# Review of an antibody Fv against a Paenibacillus LexA family protein

A phenylalanine on one of the target's helices is the most distinctive feature of this site: a large aromatic side chain that the binder can cover. The target is a LexA family protein from Paenibacillus, and the binder is an antibody Fv made of a VH and a VL chain. All the structures were modelled, and the effect of each mutation was inferred from how a structure prediction model judged the interface; nothing was measured.

Target sequence: MSKRDEILAFLSQYNNEKGFSPTVREIGSAVGLKSVSTVQGHLEKLEKQGLIRRIPSSARAIQVISEHKQINEVKVLKHNKGVPSVIQWEGRRYIFDPKG

Starting design: VH: QVQLPESGPRLVKPSETLSLTCSVSGESIFVVLVWRTWIRQHPGKGLEWIGNILNGVIIYYSPSLKTRLTISIDTSKNQFYLRLNSATAADTAVYYCARFSLSYSVSTKKPYRSAVWGQGTTVTVSS VL: DIVMTQSPLSLPVTPGEPASISCRSSQSVKKFFGKPLLDWYLQKPGQSPQLLIYLASNRASGVPDRFSGSGSGTYFTLKISRVEAEDVGVYYCMQLSDDSITFGQGTKVEIK

Predicted starting complex, target first:
Amino acid sequence: MSKRDEILAFLSQYNNEKGFSPTVREIGSAVGLKSVSTVQGHLEKLEKQGLIRRIPSSARAIQVISEHKQINEVKVLKHNKGVPSVIQWEGRRYIFDPKG
Amino acid sequence: QVQLPESGPRLVKPSETLSLTCSVSGESIFVVLVWRTWIRQHPGKGLEWIGNILNGVIIYYSPSLKTRLTISIDTSKNQFYLRLNSATAADTAVYYCARFSLSYSVSTKKPYRSAVWGQGTTVTVSS
Amino acid sequence: DIVMTQSPLSLPVTPGEPASISCRSSQSVKKFFGKPLLDWYLQKPGQSPQLLIYLASNRASGVPDRFSGSGSGTYFTLKISRVEAEDVGVYYCMQLSDDSITFGQGTKVEIK
């Protein structure tokens, strides 16, 4: 398991227990990461994976995405450079070339 | 409480597709850090992992079954599915769906896991 | 490919006596918040498996304190301090990695 999985678990449960998001410093303390920039890097990757959403202007606005809206049953499986690179639609996978 | 009834035909003819449904109740199928899992057990044998869906989106297959195996999800019905093509007598088994989770308690600062298993459904592949 | 190897595969016991089952992995078991992703399950005759021990050493809800787990890295142990008749069945260790789940072969515990 990766530090990102630990961060995801902490985010999910913190929201459940407290009713608001933890700060980046609280996340780092919980998973044993001393650098704020390292935590921010993991949060960016989780966001690109579609597992969390952030409101840029708020330190306590990190939402764990626990339910995908049923919009045409498109599933984003992977991001590349902040853009969906693998999706699933109607039982088929579509892989997008990053240069497109 | 999360419950995971399995359903599908109990008798499958050789060369046909084995198809099973796991109905998830008591939670959304998209709960993060949850493995939605298919496991089987041949008569008198141990447990064999077939494959799973992680976080409602990421699918992993057992290498030994991968070429015949499809696992899929229907979010509107809160169900996930097993399809095993080209069935043979060697696929005769009890099939389980299961839910494995990882979580972390902020208040106690401890990680934990839970597991829920369906009751299992016997599938016989026979002429 | 992590291979999980249990020993013994058959364990006849006298009620009231201790029992011990080992599980060895072909490579170090993954961790979550410093705890090994290694579980123990009991499958009683005619039933689905039930969780006994999670993350190597934690008893699941409702599991009697006569069950305990220990270990790290590649070697793990389940102990029953005093076996009771209701403890018969097949015990499995299970590892969870990023892309797979692997079970041990099972240890059949029975009253002799």

Residues are numbered sequentially along each chain, not by an antibody scheme. The phenylalanine is target Phe10. In the starting model, VH Tyr104 and Val106 lay against it, and the backbones of Val106 and Ser107 hydrogen-bonded to target Glu17. VH Leu33 and VL Phe32 and Phe33 covered the neighbouring helix residues, among them Asp5, Glu6 and Ala9. VH Trp35 and Leu102 met target Met1, and VH Phe30 sat at the edge, against Glu67 and His68.

## Aspartate in place of VL Gly34

The first candidate put aspartate in place of Gly34 in CDR-L1, a residue that only grazed target Glu6. Introduced into the binder, the mutation gave a predicted affinity that was conserved, and the parent was kept. Asp34 still only grazed Glu6. Contact this slight probably left the added negative charge with little influence, even beside an acidic residue.

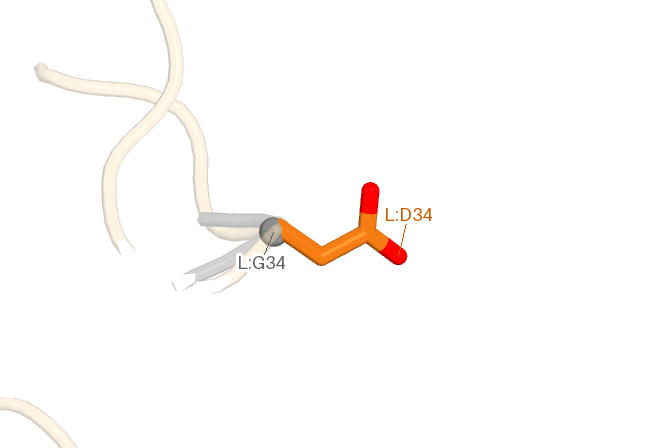
Aspartate in place of VL Gly34, with the old side chain in gray and the new one in orange; no target residue, which would be blue, is close enough to be drawn. Here and below, any dashes link polar atoms that lie close in one sampled model; the description keeps to bonds found in a majority of the models.

## Asparagine in place of VH Ser107

Ser107 in CDR-H3 held target Glu17 through a backbone hydrogen bond. This candidate replaced it with asparagine, a longer polar side chain. Against the target, the variant was predicted to perform on par with the parent, which stayed in place. The backbone bond survived, Asn107 added hydrogen bonds to Glu17 and Lys18, and VH Ser105 gained one to Glu17, all in a somewhat shifted pose. The contacts alone do not explain why these additions brought no predicted gain.

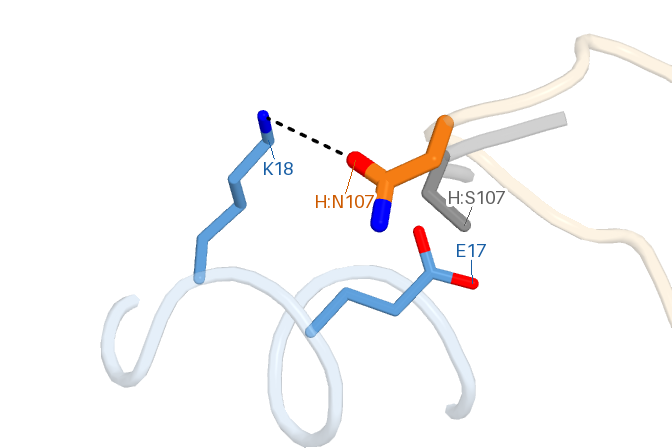
Asparagine in place of VH Ser107, with target Glu17 and Lys18.

## Serine in place of VH Phe30 and VL Phe33

Two aromatic residues were exchanged together. VH Phe30 in CDR-H1 lay against target Glu67 and His68; VL Phe33 in CDR-L1 covered Glu6 and Val31 and hydrogen-bonded to Glu6 through its backbone. The candidate put serine at both positions. The flag on this pair was a large possible affinity loss, by prediction, and the parent was retained. The model could not place either serine reliably. Losing two large hydrophobic surfaces at once is a likely reason, but the pair does not show how much each position contributed.

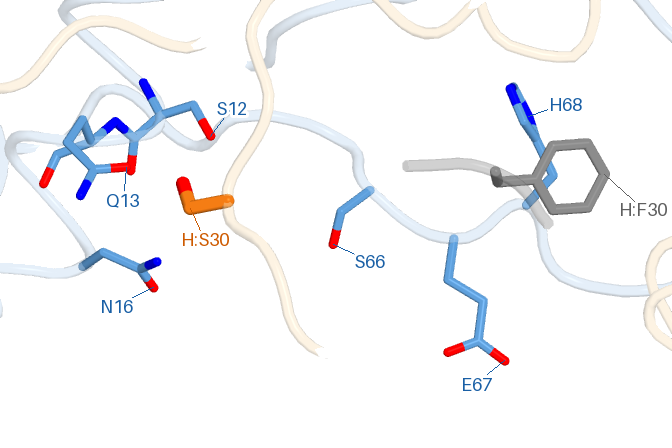
Serine in place of VH Phe30, laid onto the earlier design's pose, with target Ser12, Gln13, Asn16, Ser66, Glu67 and His68.

## Histidine in place of VH Tyr104

Tyr104 in CDR-H3 rested against target Ala9 and Phe10. The mutation to histidine kept an aromatic ring, but a smaller and more polar one. Introduced into the binder, it gave a predicted affinity that was severely compromised, so the parent was unchanged. His104 had no dependable placement in the model. The smaller, more polar ring was probably a poorer match for the hydrophobic surface of Ala9 and Phe10.

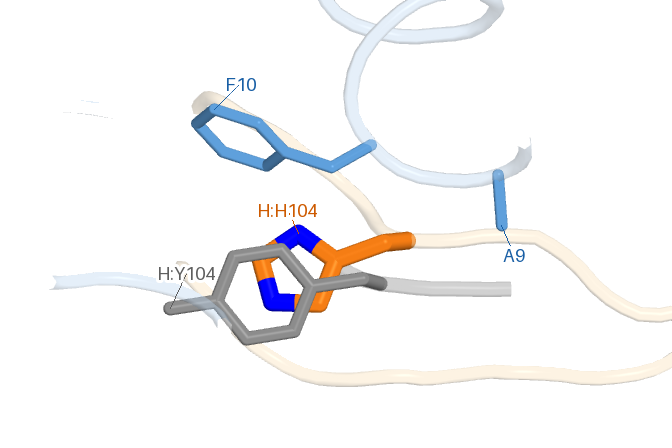
Histidine in place of VH Tyr104, with target Ala9 and Phe10.

## Leucine in place of VH Phe30 and glutamate in place of VL Asp98

This candidate also carried two mutations. VH Phe30 still lay against target Glu67 and His68, while VL Asp98 in CDR-L3 sat near target Asp5, a pairing of like charges. Leucine replaced the first and glutamate the second. Against the target, the double variant was predicted to perform better than the parent, and both mutations were carried forward.

Leu30 now made only slight contact with Ser66. Glu98 reached target Met1 but stayed near Asp5, so the like charges remained. The backbone of VL Lys31 also gained a hydrogen bond with the backbone of Met1. Glutamate's extra length may have helped it reach Met1, but the two mutations were never separated, so the credit is shared.

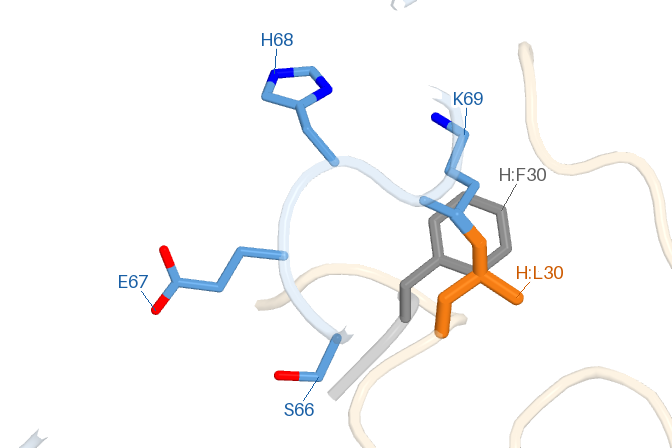
Leucine in place of VH Phe30, with target Ser66, Glu67, His68 and Lys69.

## Threonine in place of VH Val31

Val31 in CDR-H1, beside the new Leu30, only brushed target Ser66. Threonine, close to valine in size but more polar, took its place. The flag on this mutation was a possible no-op for predicted affinity, and the parent stayed as it was. Thr31 brushed Ser66 in the same way. With so little contact at stake, the change in polarity probably had little to act on.

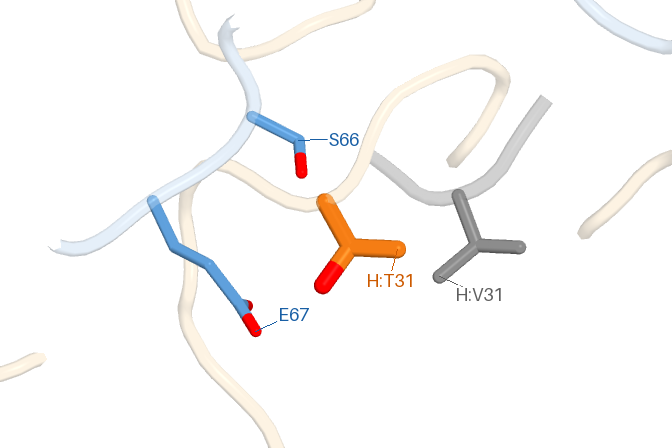
Threonine in place of VH Val31, with target Ser66 and Glu67.

## Tyrosine in place of VL Phe32

Phe32 in CDR-L1 touched target Met1, Glu6 and Ala9. The mutation to tyrosine kept the aromatic ring and added a hydroxyl group. Introduced into the binder, it gave a predicted affinity that was badly compromised, and the parent was retained. The model gave Tyr32 no trustworthy position. The likely reason is that the extra polar group was poorly accommodated where the phenylalanine had fitted among largely hydrophobic neighbours.

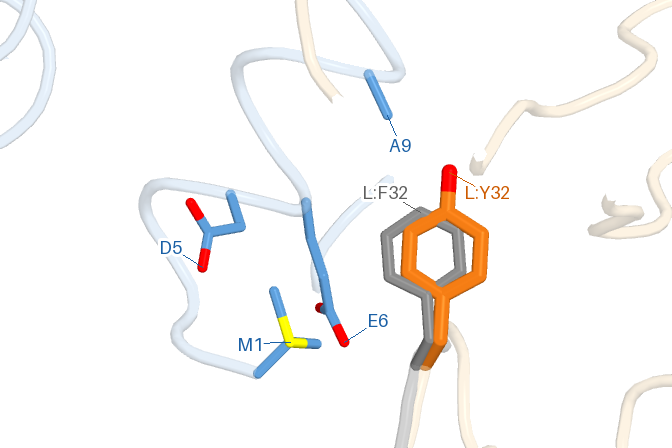
Tyrosine in place of VL Phe32, laid onto the earlier design's pose, with target Met1, Asp5, Glu6 and Ala9.

## Asparagine in place of VH Leu30

This candidate returned to VH position 30, where the parent's leucine made slight contact with target Ser66. Asparagine is similar in size but polar. Against the target, the variant was predicted to perform far worse than the parent, which was kept. Asn30 could not be placed with confidence. The loss of hydrophobic character may be responsible, though so slight a contact does not account for so large a predicted drop.

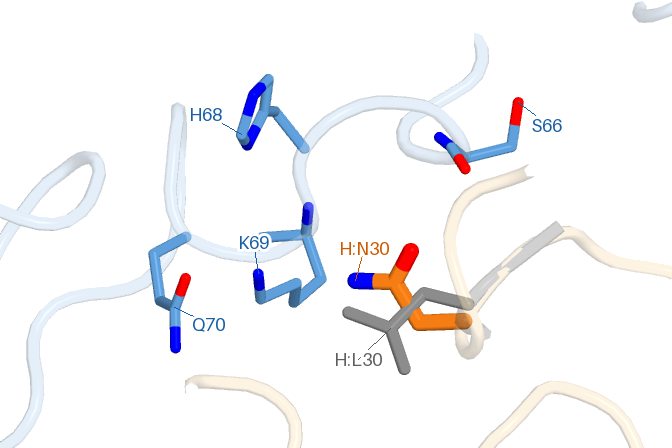
Asparagine in place of VH Leu30, laid onto the earlier design's pose, with target Ser66, His68, Lys69 and Gln70.

## Aspartate in place of VH Ser105

Ser105 in CDR-H3 came within light touch of target Gln13 and Glu17. Aspartate in its place brought a negative charge to the loop. The flag on this mutation was a large possible affinity loss, again only predicted, and the parent stood. The model found no reliable position for Asp105. Repulsion between the new charge and Glu17 is the probable cause.

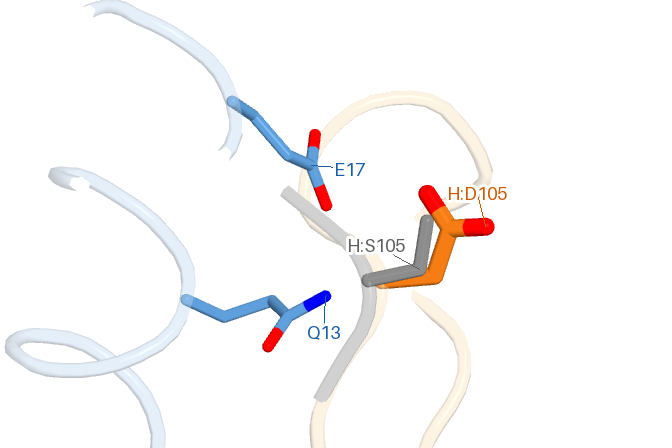
Aspartate in place of VH Ser105, laid onto the earlier design's pose, with target Gln13 and Glu17.

## Arginine in place of VH Val57

Val57 in CDR-H2 had met target Leu77 in the starting model but held no lasting contact in the parent. The mutation to arginine offered a long, positively charged side chain. Introduced into the binder, it gave a predicted affinity that was improved, and Arg57 became part of the parent. Its side chain hydrogen-bonded to the backbone of target Gly50 and Ile65 and lay along Leu51, while the pose shifted. Arginine's length and hydrogen-bonding capacity probably let it use a surface that valine could not.

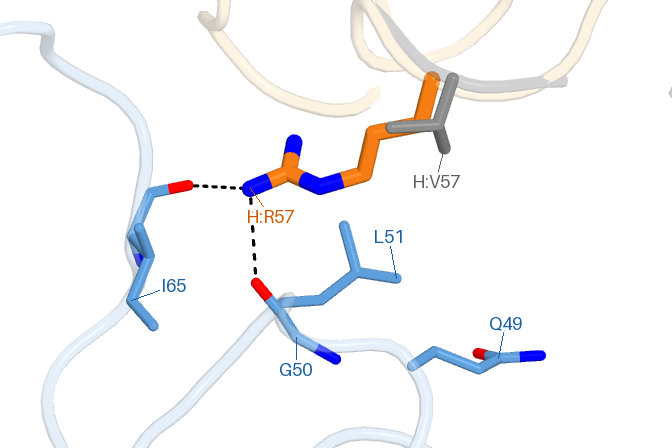
Arginine in place of VH Val57, with target Gln49, Gly50, Leu51 and Ile65.

## Leucine in place of VL Phe32 and tyrosine in place of VL Ser97

VL Phe32 still covered target Met1, Glu6 and Ala9, and VL Ser97 in CDR-L3 just touched Met1. The candidate put leucine at the first position and tyrosine at the second. Against the target, the pair was predicted to perform far worse than the parent, which was unchanged.

Leu32 kept only Glu6, and Tyr97 found no stable partner. VH Leu102 and VL Phe33 moved onto Ala9, but contacts with Met1 and Val31 were lost, as was the Lys31 backbone bond to Met1. Leucine's smaller, non-aromatic side chain probably covered less of the site, though the contribution of Tyr97 cannot be separated.

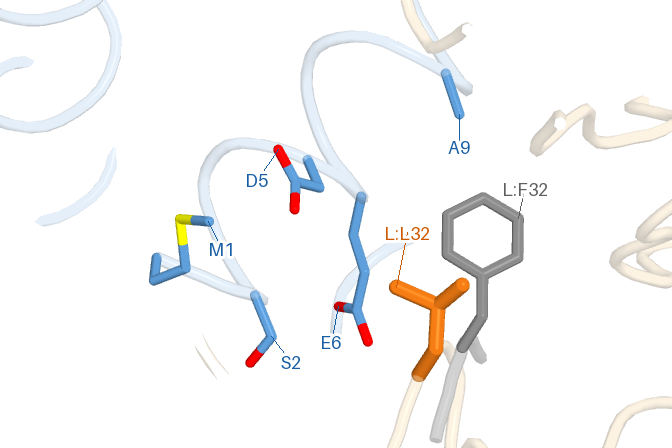
Leucine in place of VL Phe32, with target Met1, Ser2, Asp5, Glu6 and Ala9.

## Asparagine in place of VL Asp99

Asp99 in CDR-L3 had no settled contact with the target. Asparagine kept nearly the same size and removed the negative charge. The flag on this mutation was a possible no-op for predicted affinity, and the parent was kept. Asn99 made no settled contact either, so the lost charge probably had nothing close enough to affect.

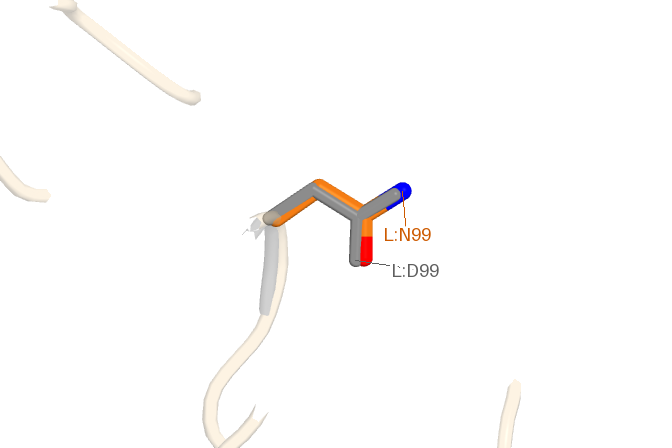
Asparagine in place of VL Asp99, with the old binder laid onto the new pose; no target residue is close enough to be drawn.

## Leucine in place of VL Lys31

Lys31 in CDR-L1 shared a backbone-to-backbone hydrogen bond with target Met1. The mutation to leucine removed the positive charge and left a hydrophobic side chain. Introduced into the binder, it gave a predicted affinity that was conserved, so the parent did not change. Leu31 kept the same bond, which fits a position that contributes through its backbone more than its side chain.

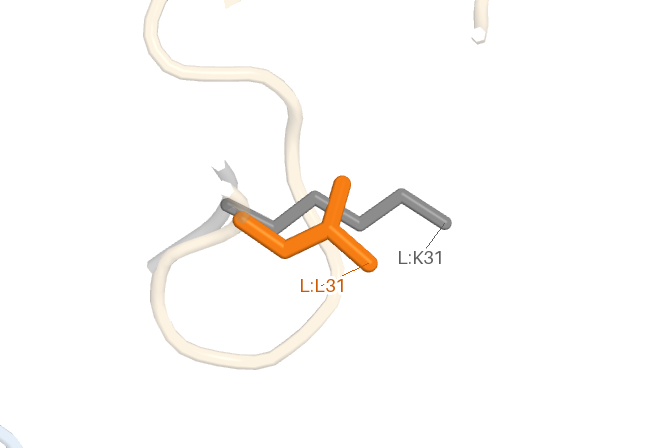
Leucine in place of VL Lys31; no target residue is close enough to be drawn.

## Serine in place of VH Tyr104 and histidine in place of VH Tyr112

Both mutations fell in CDR-H3. Tyr104 lay against target Ala9 and Phe10, and Tyr112 lightly touched Gln13. Serine replaced the first and histidine the second. Against the target, the double variant was predicted to perform far worse than the parent, which was retained.

Ser104 only grazed Gln13, and His112 had no lasting contact. VH Leu33 also lost Asp5, and the Ser107 backbone lost its bond to Glu17. Serine is probably too small to cover Phe10, although the share due to His112 is unknown.

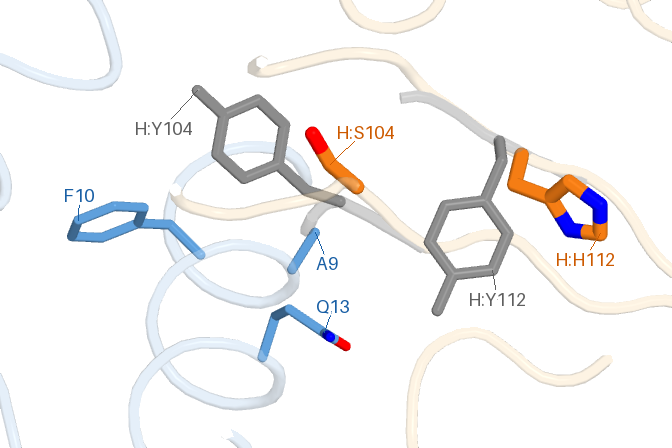
Serine in place of VH Tyr104 and histidine in place of VH Tyr112, with target Ala9, Phe10 and Gln13.

## Tryptophan in place of VH Arg57

Arg57, now in the parent, hydrogen-bonded to the backbone of target Gly50 and Ile65 and lay along Leu51. This candidate exchanged it for tryptophan, a large aromatic side chain. The flag on the mutation was a possible affinity loss, plain in the prediction, and Arg57 was kept. Trp57 met a different set of residues, Gln49, Lys78, Val86 and Arg93. That broader contact apparently did not make up for the arginine's lost hydrogen bonds.

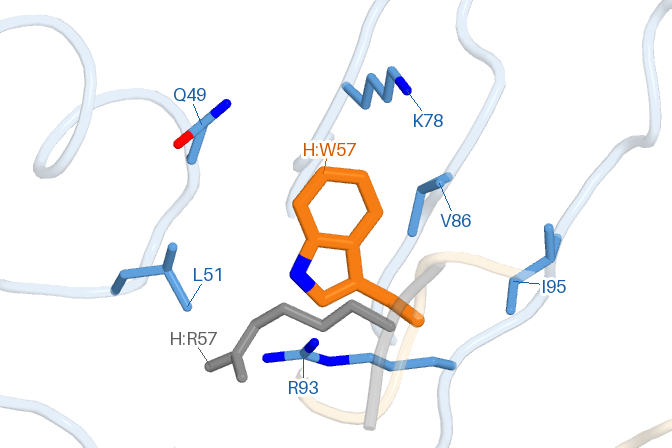
Tryptophan in place of VH Arg57, with the old binder laid onto the new pose and target Gln49, Leu51, Lys78, Val86, Arg93 and Ile95.

## The best design

The best design was the starting Fv with leucine at VH 30, arginine at VH 57 and glutamate at VL 98. It was predicted to be far better than the start, with moderate confidence in the modelled interface.

Best design: VH: QVQLPESGPRLVKPSETLSLTCSVSGESILVVLVWRTWIRQHPGKGLEWIGNILNGRIIYYSPSLKTRLTISIDTSKNQFYLRLNSATAADTAVYYCARFSLSYSVSTKKPYRSAVWGQGTTVTVSS VL: DIVMTQSPLSLPVTPGEPASISCRSSQSVKKFFGKPLLDWYLQKPGQSPQLLIYLASNRASGVPDRFSGSGSGTYFTLKISRVEAEDVGVYYCMQLSEDSITFGQGTKVEIK

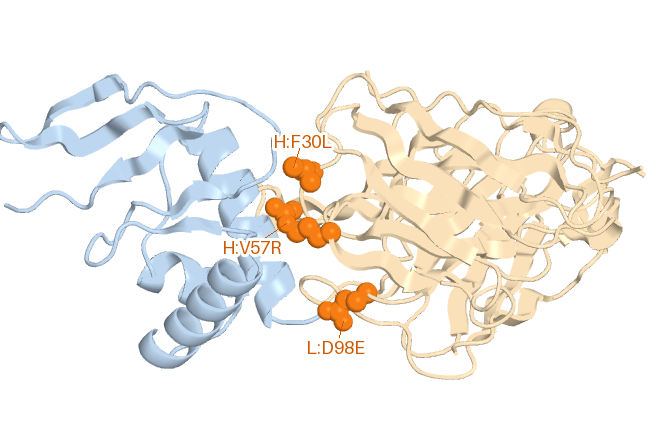
The whole final complex, with the target in pale blue, the binder in pale orange and the side chains that differ from the start as orange spheres.

## What this target wants from a binder

The predictions favor keeping VH Tyr104 over target Ala9 and Phe10. Histidine alone was heavily penalized there, and serine fared no better alongside a second mutation. They also favor phenylalanine at VL 32, against Met1, Glu6 and Ala9: tyrosine alone failed badly, as did leucine in a pair.

At VH 30, a hydrophobic side chain is the safer choice. Leucine belonged to an improved pair, whereas asparagine alone was strongly disfavored; serine also fell in a poor pair. VH 57 favors arginine, whose side chain can hydrogen-bond to the backbone of Gly50 and Ile65, over valine or tryptophan. Glutamate at VL 98 is worth keeping, but its separate value is untested.

Near Glu17, the predictions warn against a negative charge at VH 105, while VH 107 tolerated asparagine with its backbone bond intact. VH 31 and VL 31, 34 and 99 accepted the single changes tried, which makes them reasonable places to adjust other properties, but less promising places to seek affinity.